# Designing a minibinder against a Rhodococcus PIN domain

The target is a PIN domain-containing protein from an unclassified Rhodococcus, possibly one domain of a longer chain.

Target sequence: MIYLDSTAMAKLVVREPESSALLEWMNDRPTLPLVTSVVGRIALLRAASEESDTSAARARAFLAAVDVVALTPQIAEFAETIAAPLPADAAIHLATAYLLGPVDLTLCTYDEDLAHAAADLSIATATPSNVDSSRSDERS

The binder, a 71-residue minibinder, starts as: QFEFTAEFFAGLDEEDREFYEENEDELLSAFFALFDLDEEDYDEDEQRWLESIAIFMMQSMIRRRRRRRQQ

Computed backbone of the complex, before any changes:
Amino acid sequence: MIYLDSTAMAKLVVREPESSALLEWMNDRPTLPLVTSVVGRIALLRAASEESDTSAARARAFLAAVDVVALTPQIAEFAETIAAPLPADAAIHLATAYLLGPVDLTLCTYDEDLAHAAADLSIATATPSNVDSSRSDERS
Amino acid sequence: QFEFTAEFFAGLDEEDREFYEENEDELLSAFFALFDLDEEDYDEDEQRWLESIAIFMMQSMIRRRRRRRQQ
Repeated sequence: MIYLDSTAMAKLVVREPESSALLEWMNDRPTLPLVTSVVGRIALLRAASEESDTSAARARAFLAAVDVVALTPQIAEFAETIAAPLPADAAIHLATAYLLGPVDLTLCTYDEDLAHAAADLSIATATPSNVDSSRSDERS
Repeated sequence: QFEFTAEFFAGLDEEDREFYEENEDELLSAFFALFDLDEEDYDEDEQRWLESIAIFMMQSMIRRRRRRRQQ
């Protein structure tokens, strides 16, 4: 499955420099279920509404294709234990992805701190970007 | 307006295509209610990107609805 946080979902709703690379990466994995947390849904809808009515409509259309995981007591308790200095929403994303099962899950995010914390928990991460490298400071 | 091309259908496996054909009116109605707001406000490159996103979102919605219908 592909777990998306709000930073990734935003690039599918509003065109940004990474949007084409993200779409290509996702189109290479067409059968994988798309999943996010309820905090990701809230953040996306709020950000899209602030951008425009058009972006808000696209966000709702995209979320119709995504499984949204509730913030259960189990997820909340795990998020509280995360040692990495993440904001609450990022900690909830990490806890949700971990408790879904890290096997056969890729966390797609453009939040560097979230991606780093996920890698420390052995969760596969992706940050699709243009051609050669994911980050300007990480050249291969 | 965008239209679904051979590319859209080629991206669906046989079961997803059959699900689309059996549920076409519901799927198109739900999708177009959300996606027809302002295609004429964009330049040619932006319009092509929006069409690619629309294809992707519709294919993903078909796959999700079929999975949930099967349980």

The target's site is largely helical. It includes nonpolar L12, L23, M26 and F62, small A61 and A65, and charged R15, R58 and D67. The binder initially meets it mainly through its third helix and the preceding loop.

All structures and outcomes here are computed predictions, not laboratory measurements. Each step makes substitutions in the template, the best design so far. Residues belong to the binder unless marked as the target's.

## The third helix

Is F56H with R63M likely to harm binding? Yes, the predicted harm is large. In the template, F56 rests against target L23, M26 and F62, while R63 hydrogen-bonds to the backbone of target P30. The variant cannot be placed reliably, so its contacts are unknown. Histidine may be too polar for that patch, and methionine lacks arginine's hydrogen-bond donors.

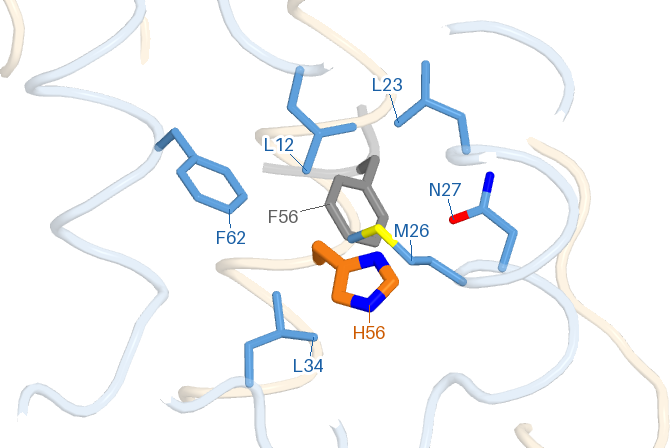
F56H near target L23, M26 and F62, with the old side chain gray, the new one orange and target residues blue. Dashes in these pictures mark polar contacts in a single prediction; the text counts only contacts that most of the models share.

Are R64K and R68Q together harmful or helpful? Neither, by prediction, and the template stays. Both arginines give up salt bridges to target D67. K64 still lies against target A65 and V66 and hydrogen-bonds to the nearby backbone, while D45 gains a backbone hydrogen bond with target R15. The salt bridges seem dispensable here.

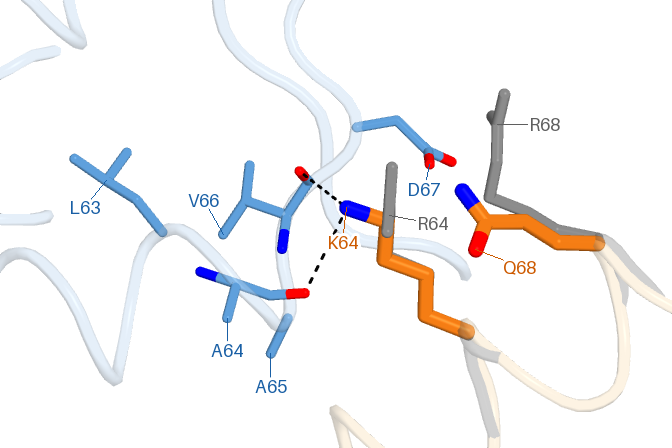
R64K and R68Q beside target A64, A65, V66 and D67.

Do F35Y, L37D, D45E and W49L loosen the binder's hold? Yes, the modelled hold is much weaker. W49 spans target L12, V14, R15 and S19, but leucine reaches only S19. Y35 loses the phenylalanine's contact with target R58, D37 and E45 make no lasting contact, and the binder shifts. Losing the broad tryptophan ring is a plausible cause.

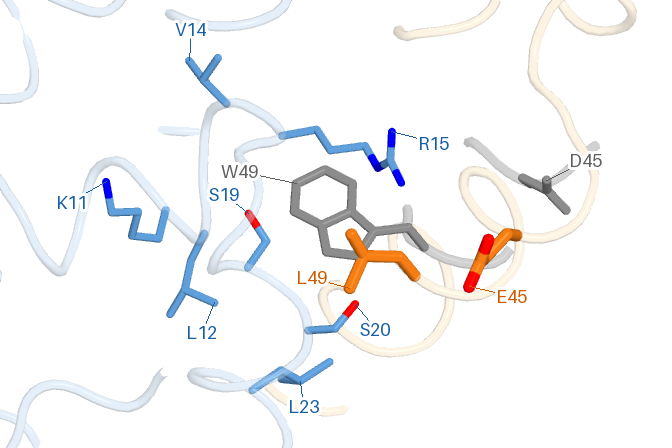
W49L and D45E near target L12, V14, R15 and S19.

If a variant with E39D and W49F were built, would it beat the template? Probably not; it is predicted to fall short. Loop position 39 has no stable contact either way. F49 keeps target R15 and S19 but loses L12 and V14, suggesting that a single aromatic ring covers too little of this surface.

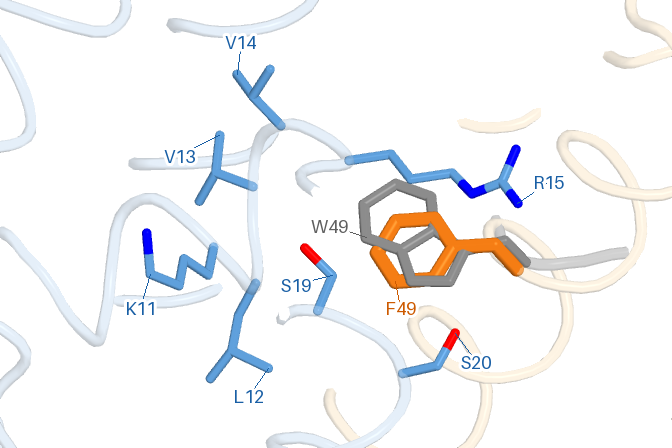
W49F beside target L12, V14, R15 and S19.

## The second helix and its loop

Are F31Y, L34D, S52D and A54V likely to harm binding? No, they are predicted to help, and all four enter the template. F31 has no lasting contact, but in a shifted pose Y31 hydrogen-bonds to the backbone of target L12, lies against target R58 and bonds to it through its own backbone. Position 34 trades target A61 for a hydrogen bond to target T54. D52 only grazes target L23, and V54 makes no stable contact. The new hydrogen bonds may explain the gain, though no substitution is tested alone.

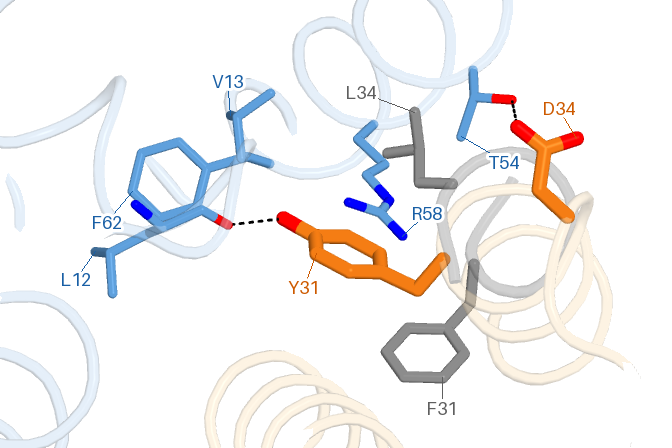
L34D and F31Y near target L12, T54 and R58, with the old binder overlaid on the new pose.

Is D34L with D45E harmful or helpful? Harmful, the prediction says. Leucine cannot accept aspartate's hydrogen bond from target T54 and loses that contact altogether. E45, at the start of the third helix, gains a salt bridge to target R15, which apparently does not compensate.

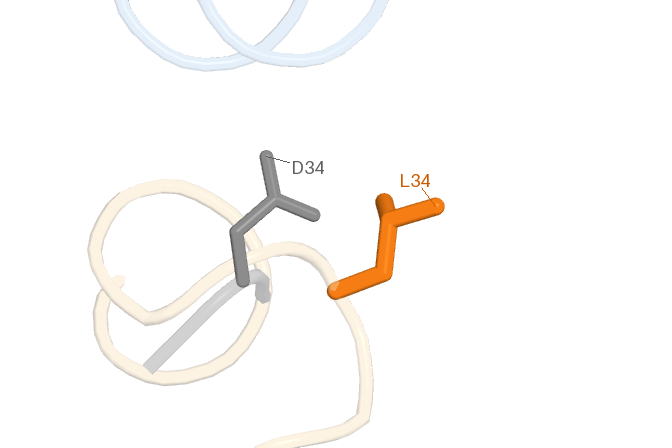
D34L with the old binder overlaid on the new pose, and no target residue close enough to draw.

Do Q1T and Y31W weaken the grip? Yes, the computed grip is reduced. The N-terminal residue loses a faint touch with target N27 and D28. W31 keeps tyrosine's hydrogen bonds and adds contact with target A61 and F62, so the contacts do not explain the decline.

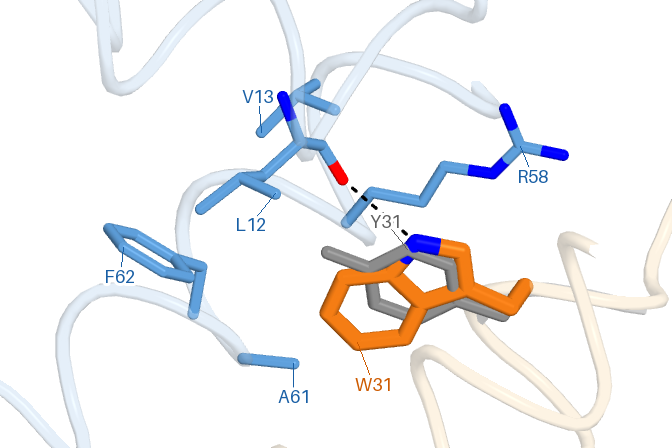
Y31W among target L12, R58, A61 and F62.

## Across both helices

Would a variant carrying Y31F, E46Y, F56Y and R64E outdo the template? It is expected to fall far short. Without the hydroxyl, F31 loses the bond to target L12, and E64 replaces a salt bridge with a like charge beside target D67. Either could outweigh the new contacts of Y46 with target R15 and R58, and of Y56 with target N27.

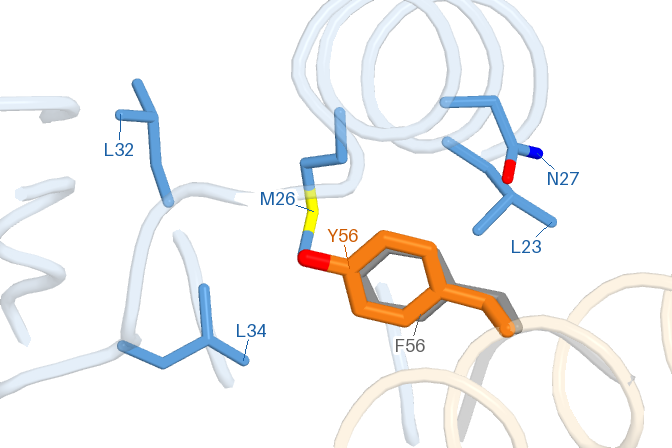
F56Y beside target L23, M26, N27 and L34.

Are A30W, I53Y, F56M and M57R likely to be harmful? Yes, severely so in the prediction, which finds no dependable placement. In the template, A30 meets target A57, while I53, F56 and M57 cover target L12, L23, M26, L34 and F62. Added bulk and charge may disrupt this nonpolar fit.

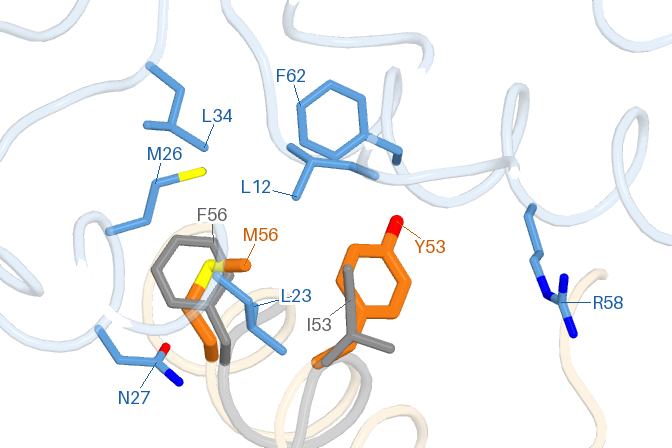
F56M and I53Y near target L12, L23, M26 and L34.

Do A30R, D45P, L50R and R63K hurt or help? They hurt predicted binding greatly. R30 loses target A57, and neighboring Y31 loses its hold on target L12 and R58. R50 brings positive charge close to target R58, probably causing repulsion. K63 gives up target T31 and only brushes P30, while P45, like the aspartate, hardly reaches target R15.

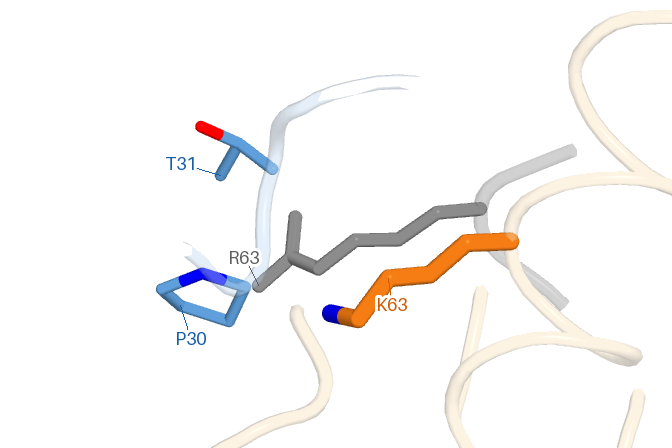
R63K beside target P30 and T31.

Do M57I and M61R, both in the third helix, reduce the hold? No, the modelled hold becomes firmer, and both join the template. I57 keeps methionine's contact with target F62. R61 still lies along target A64 and A65 and adds a hydrogen bond to the backbone of target A61. Its long stem and polar tip seem to suit small residues with accessible backbone, though isoleucine may share the credit.

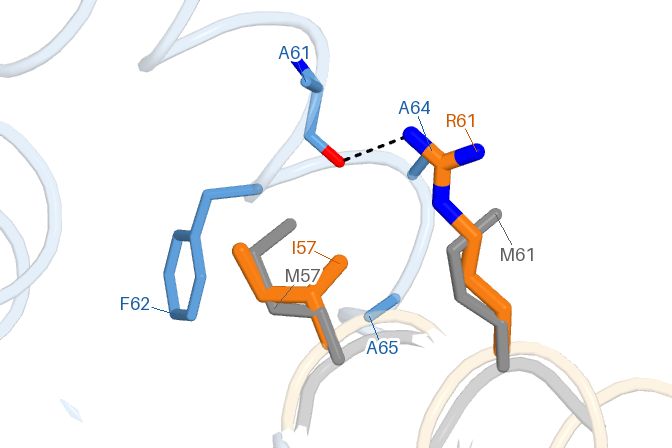
M61R and M57I against target A61, F62, A64 and A65.

Assuming Y31R and D34S were built together, would they beat the template? Probably not; predicted binding is far worse. R31 keeps none of tyrosine's contacts, perhaps because target R58 repels it. The shorter S34 loses the hydrogen bond to target T54, and R61's bond to the target backbone also goes.

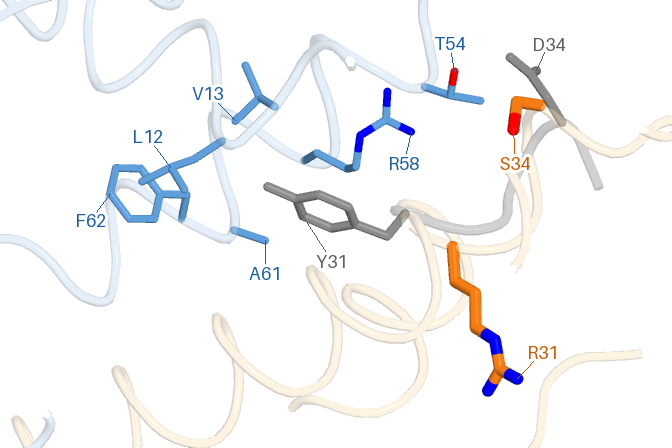
Y31R and D34S near target L12, T54 and R58.

Are E26L, F56L, R61K and R63L likely to harm binding? Yes, a decline is predicted. L56 keeps target L23 and M26 but loses target L34, and L26 loses a glancing contact with target A61. K61 and L63 drop the arginines' hydrogen bonds to the backbone of target A61 and P30. New backbone bonds from S60 and R64 apparently do not make up the difference.

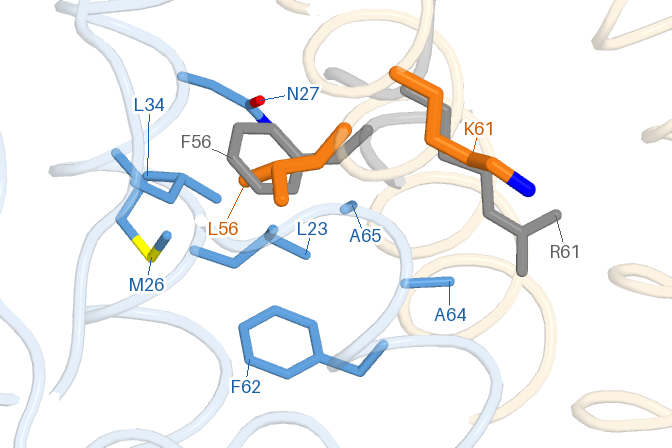
F56L and R61K near target L23, M26, L34, A64 and A65.

Is Y31W with D45Y harmful or helpful? Harmful, as modelled. This time W31 stays against target R58 and gains A61 but loses the bond to target L12, while D34 lets go of target T54. Y45 remains marginal to target R15. Both designs with W31 fall short, hinting that tyrosine fits better, although each has another substitution.

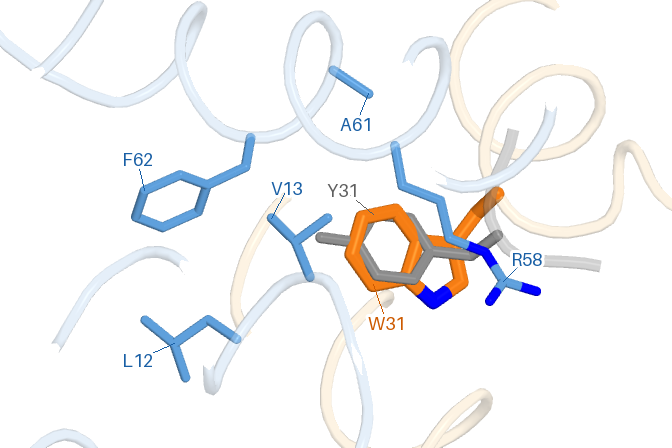
Y31W beside target L12, R58 and A61.

Do Y31I, W49Y, D52H and R67M weaken the hold? Yes, the predicted hold drops sharply. I31 cannot donate the side-chain hydrogen bond to target L12. Y49 gains a bond to the backbone of target K11 but loses L12 and V14. H52 still skims target L23, and M67 keeps target P33, so the losses around target L12 look the likelier cause.

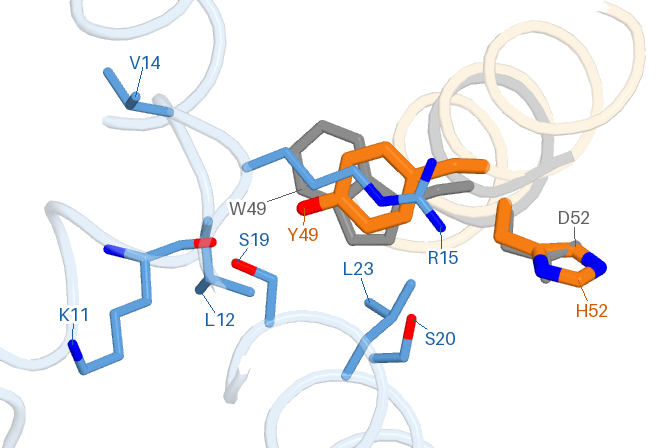
W49Y and D52H near target K11, L12, V14, R15 and L23.

Would A30K, L50F, I53T and R61H together surpass the template? Probably not; they are expected to trail it badly. K30 loses target A57, and Y31 again comes away from target L12 and R58. The smaller, polar T53 scarcely reaches target L12 and L23. F50 gains contact with target R58 and H61 preserves arginine's contacts, which points toward positions 30 and 53.

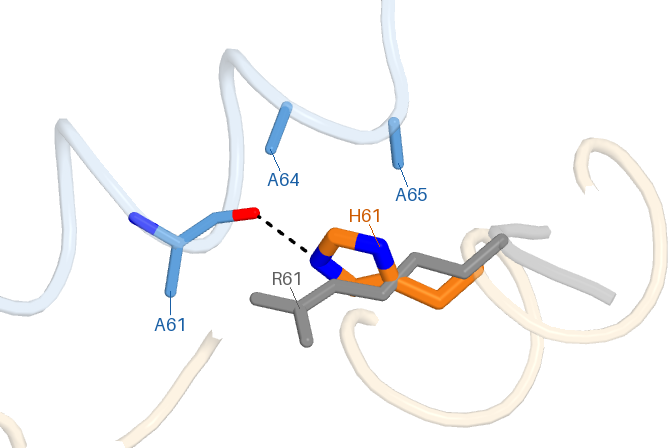
R61H beside target A61, A64 and A65.

## The whole interface

The best design overall carries F31Y, L34D, S52D, A54V, M57I and M61R. It is predicted to bind far better than the starting design, and its interface is modelled with confidence.

Final sequence: QFEFTAEFFAGLDEEDREFYEENEDELLSAYFADFDLDEEDYDEDEQRWLEDIVIFIMQSRIRRRRRRRQQ

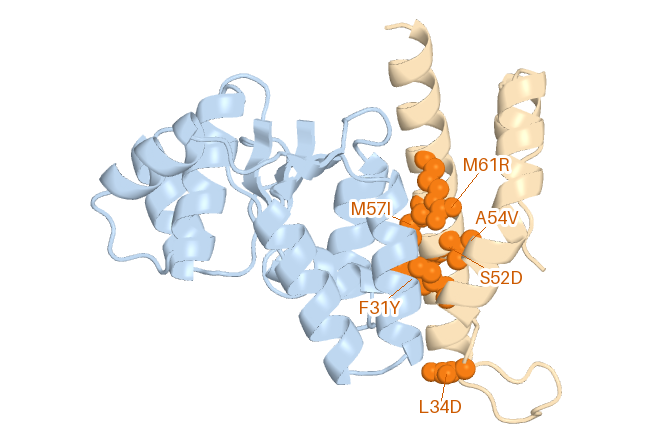
The final complex, with the target pale blue, the binder pale orange and side chains that differ from the start as orange spheres.

What does this target want from a binder? The predictions favor a nonpolar face on the third helix: broad W49 across target L12, V14, R15 and S19, I53 against target L12 and L23, F56 against target L23, M26 and L34, and I57 against target F62.

Around that face, they favor hydrogen bonds: Y31 to the backbone of target L12, D34 to target T54, and R61 and R63 to the backbone of target A61 and P30. E46 and R64 pair with the opposite charges of target R15 and D67, though lysine at 64 appears tolerable in the starting design.

They disfavor smaller side chains at 49, replacing Y31 or F56, polar residues at 53 and anything long or bulky in place of A30. Like charges beside target R58 or D67 also look best avoided. Because every step combines substitutions, these preferences for individual positions remain inferences.